# Fitting a helical minibinder to an ArsR family regulator

How can a small protein cover an oily surface while accommodating the charges around it? That is the problem posed by this site on an ArsR family transcriptional regulator from Euryarchaeota, where nonpolar helix faces lie beside glutamate, lysine and arginine side chains.

Target sequence, possibly a single domain: MELKKLMENRLLGNPIRLAIMLYLLTRRRVLFKDLQNVLEITPGNLDSHLKSLEEYNYIKRGKILADRPRTAIEITENGVQELVRYMEMLKETLGMSTKI

Starting binder, a 79-residue design with two helices: EEEEEEEEEEERRLRLIELIRELAQYILERLEEEEEEGADEGGMSPAELRGVKRVFRIAIRELEEALRELLRRWRRRRQ

This is the structural model for those sequences.
Amino acid sequence: MELKKLMENRLLGNPIRLAIMLYLLTRRRVLFKDLQNVLEITPGNLDSHLKSLEEYNYIKRGKILADRPRTAIEITENGVQELVRYMEMLKETLGMSTKI
Amino acid sequence: EEEEEEEEEEERRLRLIELIRELAQYILERLEEEEEEGADEGGMSPAELRGVKRVFRIAIRELEEALRELLRRWRRRRQ
Repeated sequence: MELKKLMENRLLGNPIRLAIMLYLLTRRRVLFKDLQNVLEITPGNLDSHLKSLEEYNYIKRGKILADRPRTAIEITENGVQELVRYMEMLKETLGMSTKI
Repeated sequence: EEEEEEEEEEERRLRLIELIRELAQYILERLEEEEEEGADEGGMSPAELRGVKRVFRIAIRELEEALRELLRRWRRRRQ
């Protein structure tokens, strides 16, 4: 019950956006195409989620030069802090420490 | 002094990574139960759900590796 409410929270309650943040947490920088491939979602769908995350400064986008310009995605320090905060709230709500 | 602050920060990072790993595993298990029950909560297509679960599995594995690496470095520093 409460899990559903927390999962409906603005940004990180969406499983796709939460997955994006977790993927970025363990990597330094990923390409837009890499995220698209691992999630197997449309570019428009991914772009919409990234815009939402970028608006709140959870991620940032940049261009890198390889054989051609490519869009890279990176988690911000704010994004890490907010991800941790969300996880702490989720743990508390779920009562993962048993007893009290 | 500066070394104590570094140790506290490293220990905090270890705790945070473990927290995230534990909860990611919990959420993955819930997502696997929802697919089995045929619930379409959240409006995800079957392909989207598979992609999300794949990313969670990758992230959990990488978080476990990061924990192992940080613990190894922490032990070396204390020698």

All structures and binding effects described here are computed, not measured. Mutations are always in the binder, and each mutant is compared with the baseline, the best design so far.

## Both helices and the connecting loop

Q: Are Glu48Met and Leu63Gln predicted to strengthen or weaken the complex?

A: They are predicted to weaken it. In the second helix, Glu48 rests on target Ile16 and hydrogen-bonds to Asn45. Methionine cannot keep that bond and lies against target Ile41 instead. Gln63 also loses most of leucine's contact with target Thr26, so either change could be responsible.

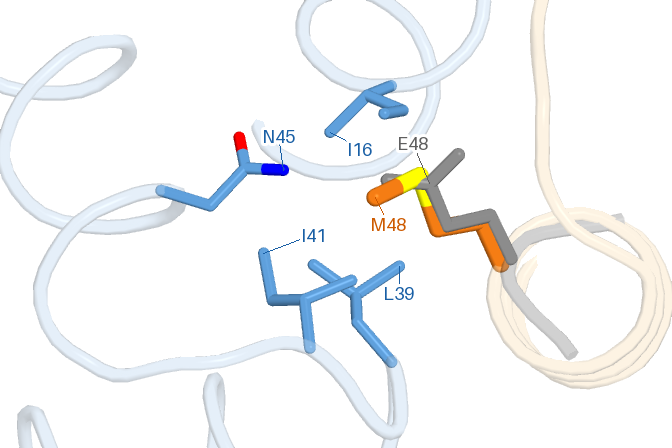
Glu48Met near target Ile16, Ile41 and Asn45, with the old side chain gray, the new one orange and target residues blue. Each close-up shows one of several predicted models, with close polar atoms joined by dashes; the text follows the consensus of the predictions, so the two can differ.

Q: How does the Ile20Phe, Glu48Arg mutant fare against the baseline in the model?

A: It fares far worse. In the first helix, Phe20 keeps isoleucine's contacts with target Leu25 and Met87 and adds Leu83 and Val84. Arg48, however, only grazes the target and loses the Asn45 bond. That loss, or crowding by the ring, may outweigh the added contacts.

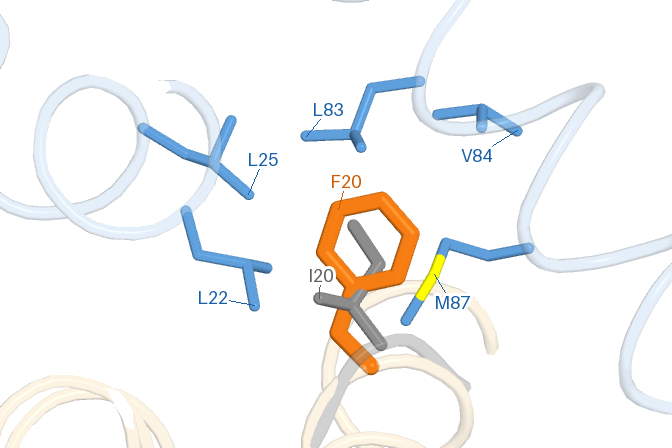
Ile20Phe among target Leu25, Leu83, Val84 and Met87.

Q: Do Glu22Leu and Tyr26Val improve predicted binding?

A: No, they are roughly neutral. Glu22 only brushes target Met96, and leucine finds no lasting partner. Val26 hardly reaches target Leu94, which tyrosine covers, suggesting that this first-helix contact is dispensable.

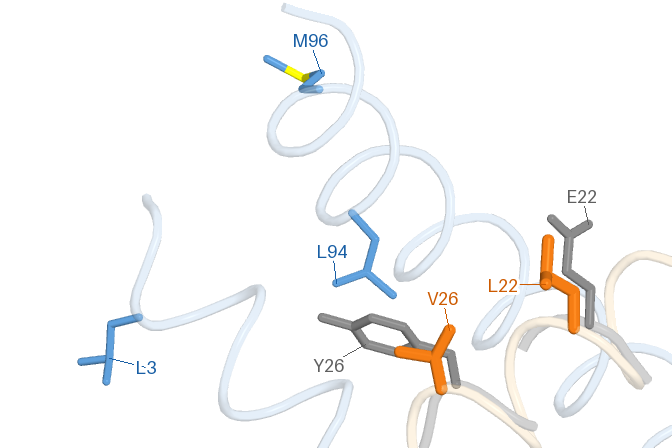
Tyr26Val and Glu22Leu near target Leu94 and Met96.

Q: Do Glu41Val and Glu62Arg strengthen or weaken the modelled complex?

A: They strengthen it, and this mutant becomes the baseline. Val41, in the loop, gives up a salt bridge to target Lys4. Arg62 still touches target Thr26 but loses the hydrogen bond to it, and replaces a salt bridge to target Arg27 with a close like charge. Although binder Val52 gains contact with target Ala19, the contacts do not readily explain the improvement.

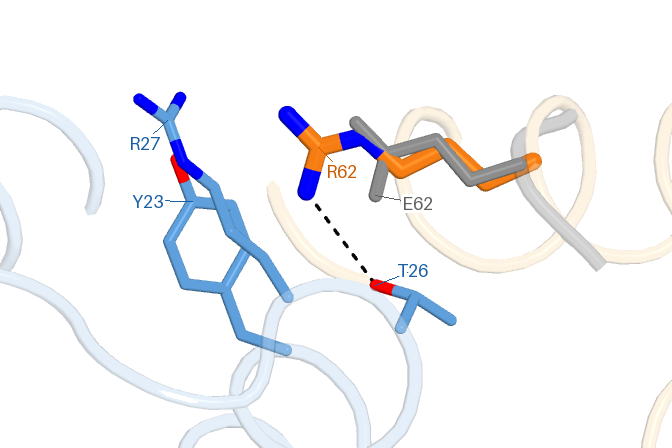
Glu62Arg beside target Tyr23, Thr26 and Arg27.

## Around positions 19 and 51

Q: How is the Leu19Lys, Gly51Trp mutant predicted to fare?

A: Far worse, with no reliable placement on the target. Leu19 normally lies along target Glu88 and Lys91, while Gly51, in the second helix, just touches target Val38 and Leu39. Tryptophan may not fit that gap, though the new charge at 19 could also contribute.

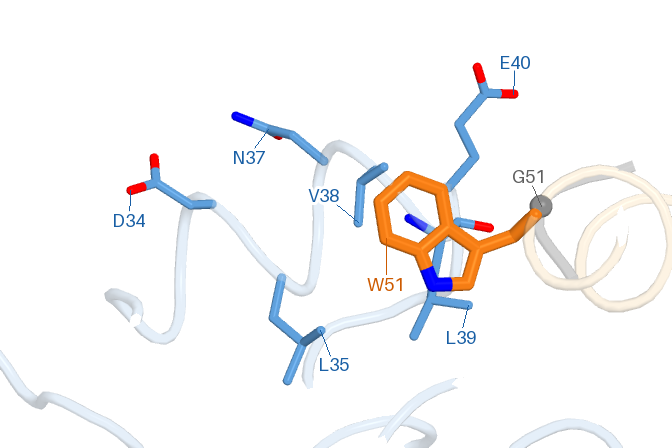
Gly51Trp, overlaid on the baseline pose, near target Val38, Leu39 and Glu40.

Q: Do Tyr26Val and Glu48Asp improve computed binding?

A: No, they make it worse. Val26 again hardly reaches target Leu94. Asp48 keeps the charge and the contact with target Ile16 but loses the bond to Asn45. Since Tyr26Val appeared in a neutral pair earlier, the shorter acid is the likelier cause.

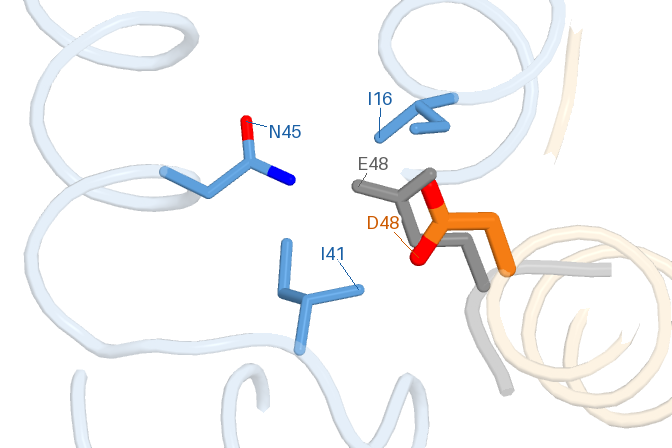
Glu48Asp near target Ile16, Ile41 and Asn45.

Q: Are Arg50Lys and Gly51Glu expected to strengthen or weaken the complex?

A: The prediction is much weaker binding, without a dependable pose. Arg50 only skims target Glu40, and lysine preserves its charge. Glutamate at 51 is more suspect, because it adds bulk and charge beside target Val38 and Leu39.

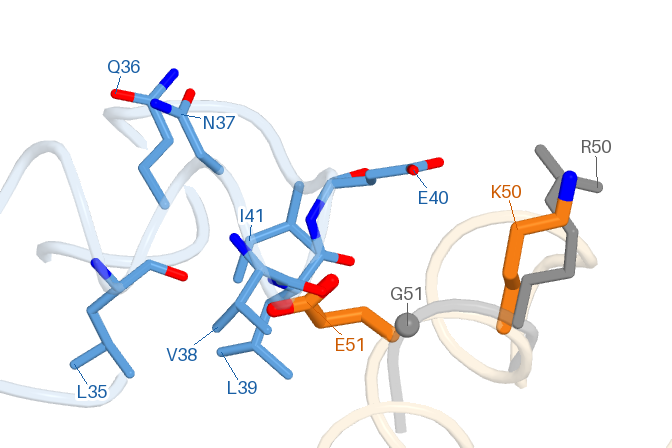
Gly51Glu and Arg50Lys, overlaid on the baseline pose, near target Val38, Leu39 and Glu40.

Q: How does the Leu19Tyr, Arg54Ile mutant compare in the model?

A: It fares far worse. Tyr19 gains a hydrogen bond to target Glu88 but leaves Lys91. In the second helix, Arg54 touches target Val38, bonds to its backbone and forms a salt bridge with Glu40. Isoleucine keeps none of this, a plausible cost.

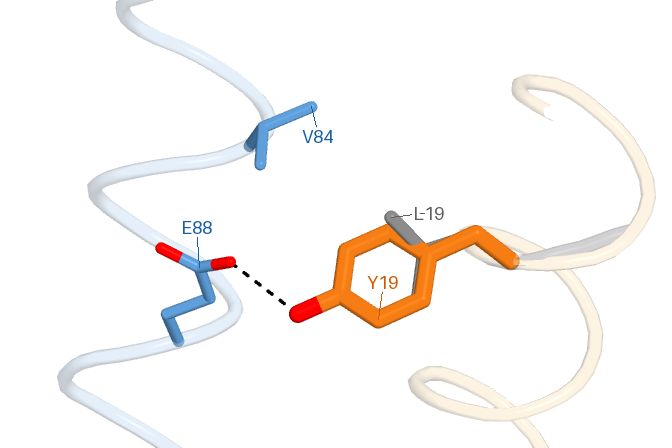
Leu19Tyr near target Val84 and Glu88, with the old binder overlaid on the new pose.

Q: Do Leu23Asn and Gly51Phe improve predicted binding?

A: No, they make it much worse, and the pose becomes uncertain. Polar asparagine replaces a first-helix leucine nestled against target Met87, Lys91 and Met96. Phenylalanine puts a ring where glycine approaches target Val38 and Leu39. Both are plausible liabilities.

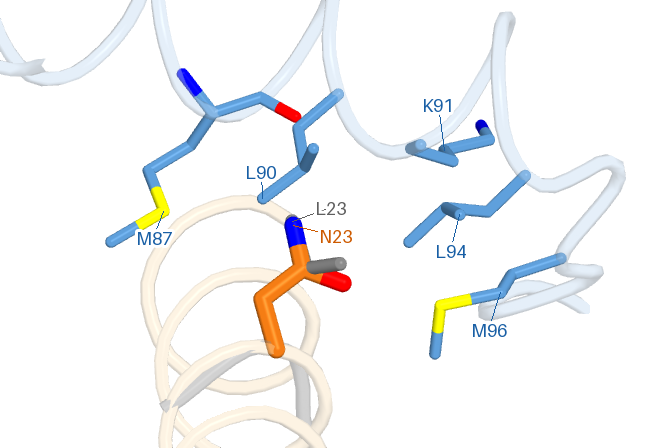
Leu23Asn, overlaid on the baseline pose, near target Met87, Lys91 and Met96.

## Positions 54 to 62 and the neighboring helix

Q: Do Val55Ile and Arg62Pro strengthen or weaken the computed complex?

A: They weaken it greatly. Ile55 meets the same target residues as valine (Ala19, Tyr23, Val38 and Leu39), but its extra carbon may crowd them. Pro62 keeps contact with target Thr26, loses Arg27 and could distort the second helix.

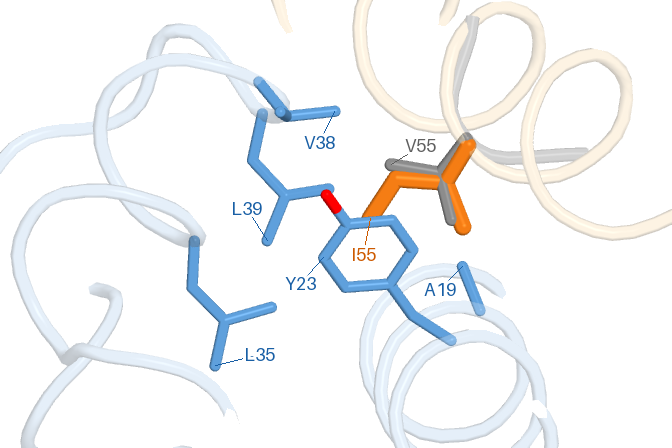
Val55Ile among target Ala19, Tyr23, Val38 and Leu39.

Q: How is the Leu16Gln, Arg54Phe mutant expected to fare?

A: About equally. Gln16 preserves leucine's contact with target Val84. Phe54 loses arginine's polar bonds but still covers target Val38, while binder Glu22 gains a salt bridge to target Lys91. Arginine's bonds therefore seem replaceable, at least in this combination.

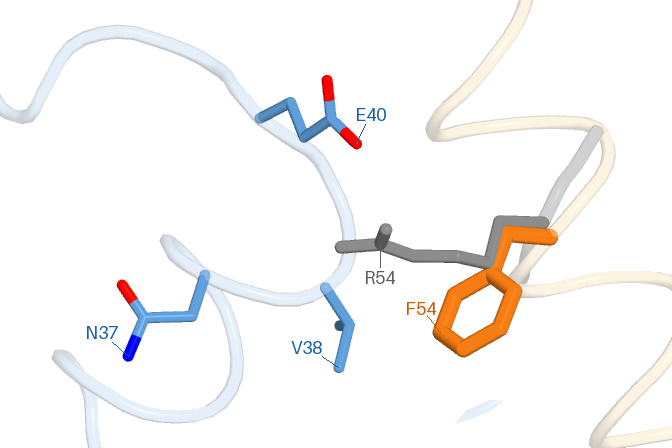
Arg54Phe near target Asn37, Val38 and Glu40.

Q: Do Ala47Val and Arg62Asp improve modelled binding?

A: No, they are roughly neutral. Ala47 skims target Leu39, whereas valine leans on Glu40. Asp62 restores the hydrogen bond to target Thr26 and the salt bridge to Arg27, while binder Val52 loses target Ala19. Pairing charges here brings no evident advantage.

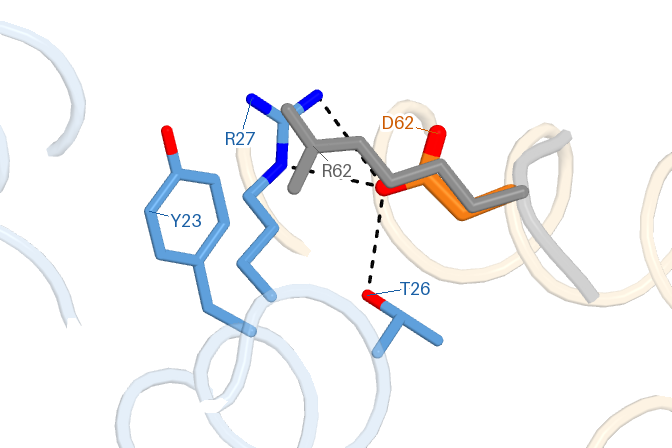
Arg62Asp beside target Tyr23, Thr26 and Arg27.

Q: Are Ile27Ser and Val55Ile predicted to strengthen or weaken the complex?

A: They weaken it sharply in the model. Small, polar serine gives up the first helix's contact from Ile27 to target Leu90. Ile55 again keeps valine's partners. Its presence in two poor mutants suggests a tight pocket, although it is never tested alone.

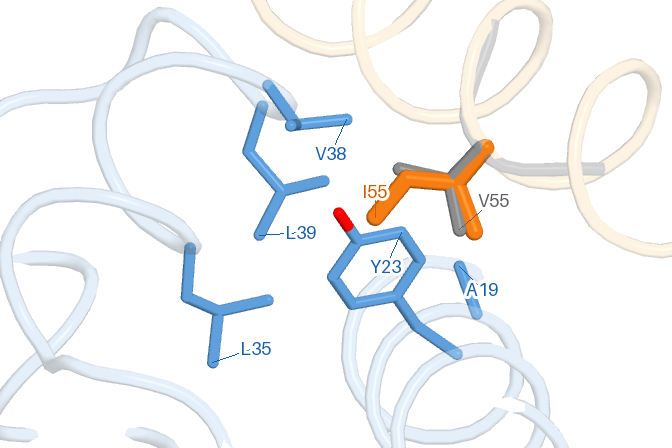
Val55Ile surrounded by target Ala19, Tyr23, Leu35, Val38 and Leu39.

Q: How does the Leu19Phe, Glu22Gln mutant fare computationally?

A: About the same as the baseline. Phe19 retains target Glu88 and Lys91 and adds Met87, though binder Leu23 loses Lys91. Gln22 trades a glancing contact with target Thr98 for equally faint ones with Lys99 and Ile100. Position 19 apparently has room for a nonpolar ring.

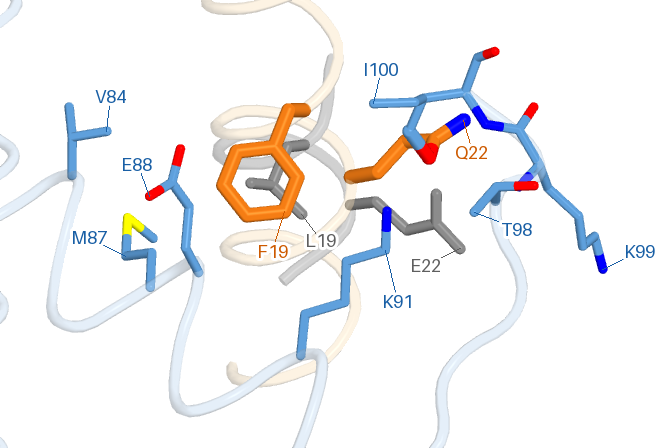
Leu19Phe and Glu22Gln near target Met87, Glu88, Lys91 and Thr98 to Ile100.

Q: Do Arg54Tyr and Arg62Tyr improve predicted binding?

A: No, they make it far worse, leaving no trustworthy pose. The arginines they replace contact target Val38 and Glu40, and Thr26 and Arg27, respectively. A similar ring, phenylalanine, was tolerated at 54, which hints at Tyr62 or the added hydroxyl at 54, but the cause is unresolved.

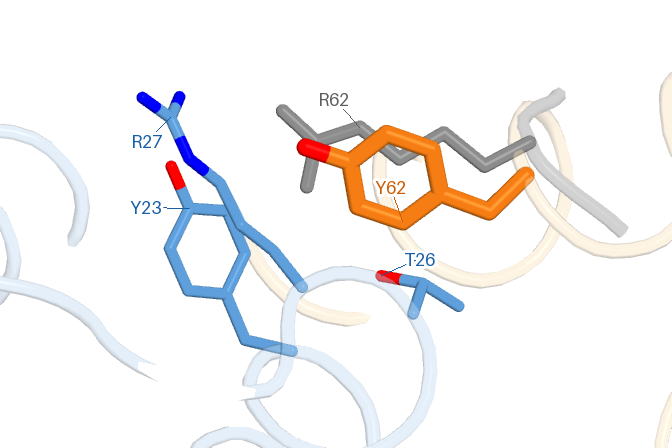
Arg62Tyr, overlaid on the baseline pose, near target Tyr23, Thr26 and Arg27.

Q: Do Phe56Leu and Arg62Pro strengthen or weaken the modelled complex?

A: They weaken it greatly, and the binder shifts. Phe56 covers target Leu18, Ala19 and Leu22, whereas leucine only grazes Leu22 and Met87. Pro62 scarcely reaches target Thr26. An underfilled pocket and a distorted helix could both contribute.

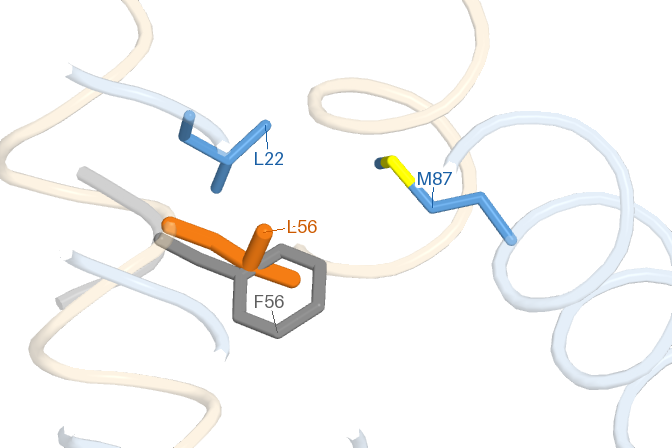
Phe56Leu near target Leu22 and Met87, with the old binder overlaid on the new pose.

## The nonpolar faces of the helices

Q: How is the Ile20Val, Val52Tyr mutant predicted to compare?

A: It fares worse and adopts a different pose. Val20 keeps target Leu25 and Met87. Val52 sits against target Pro15, Ile16 and Ala19, but tyrosine keeps only Pro15, reaching to Met7 and bonding to the backbone of Gly13. The ring may be too large for valine's niche.

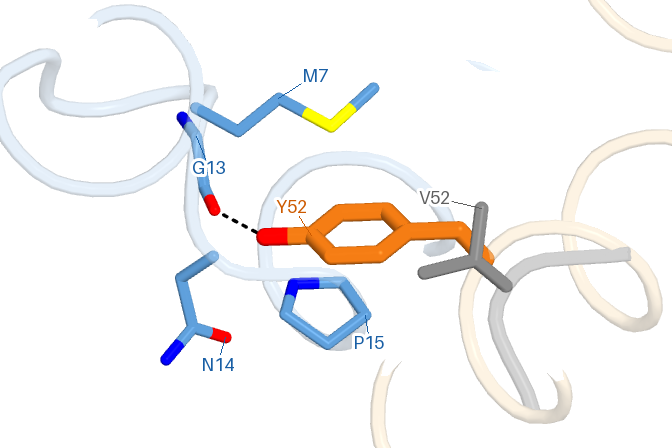
Val52Tyr near target Met7, Gly13 and Pro15, with the old binder overlaid on the new pose.

Q: Do Glu22Met and Leu23Ile improve predicted binding?

A: Yes, and this mutant becomes the baseline. Where Glu22 only brushes target Thr98, flexible methionine lies across Lys91, Met96, Ser97 and Thr98. Ile23 keeps leucine's partners and adds target Leu90, and binder Glu18 and Leu19 gain target Ile100 and Met87, respectively. Broader packing probably helps, though neither mutation can be credited alone.

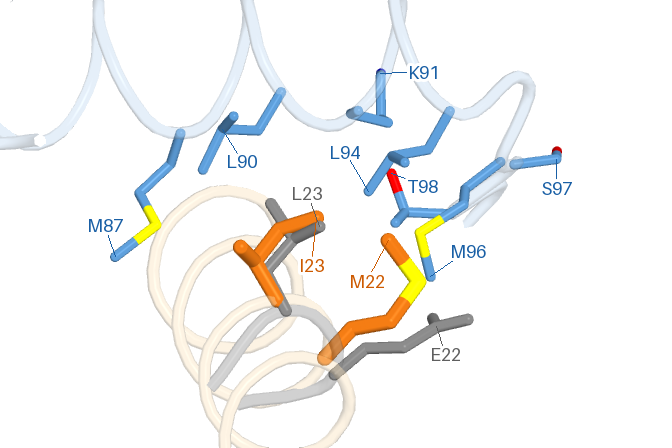
Leu23Ile and Glu22Met near target Met87, Leu90, Lys91 and Met96 to Thr98.

## What the target wants

The best design carries Glu22Met, Leu23Ile, Glu41Val and Glu62Arg. It is predicted to bind far better than the start, with a confidently modelled interface.

Final binder: EEEEEEEEEEERRLRLIELIRMIAQYILERLEEEEEEGADVGGMSPAELRGVKRVFRIAIRRLEEALRELLRRWRRRRQ

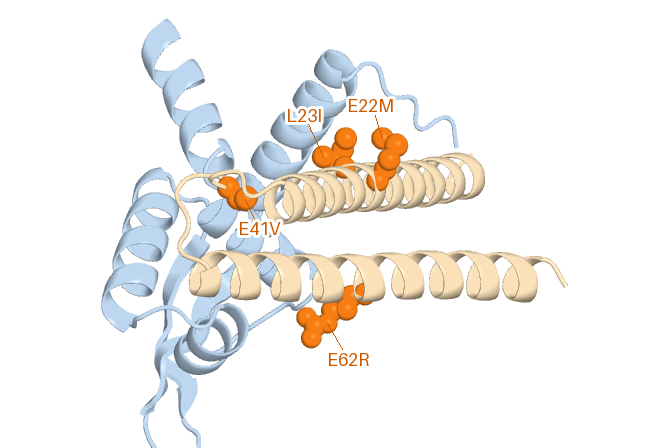
The final complex, with the target pale blue, the binder pale orange and side chains that differ from the start as orange spheres.

On the binder's first helix, the predictions favor nonpolar side chains against the target surface around Met87, Lys91 and Met96: leucine or phenylalanine at 19, isoleucine at 20 and 23, and methionine at 22. Positions 16 and 26 appear more forgiving.

On the second helix, they favor a close fit: glycine at 51, valines at 52 and 55, and phenylalanine at 56. Glutamate at 48 bonds to target Asn45, while arginine or phenylalanine at 54 covers target Val38. Position 62 appears to accept either charge.

Because all mutations come in pairs, these preferences are inferences. The predictions argue against enlarging 51, 52 or 55, shrinking 56, placing small polar residues at 23 or 27, losing the hydrogen bond from 48, or putting proline at 62.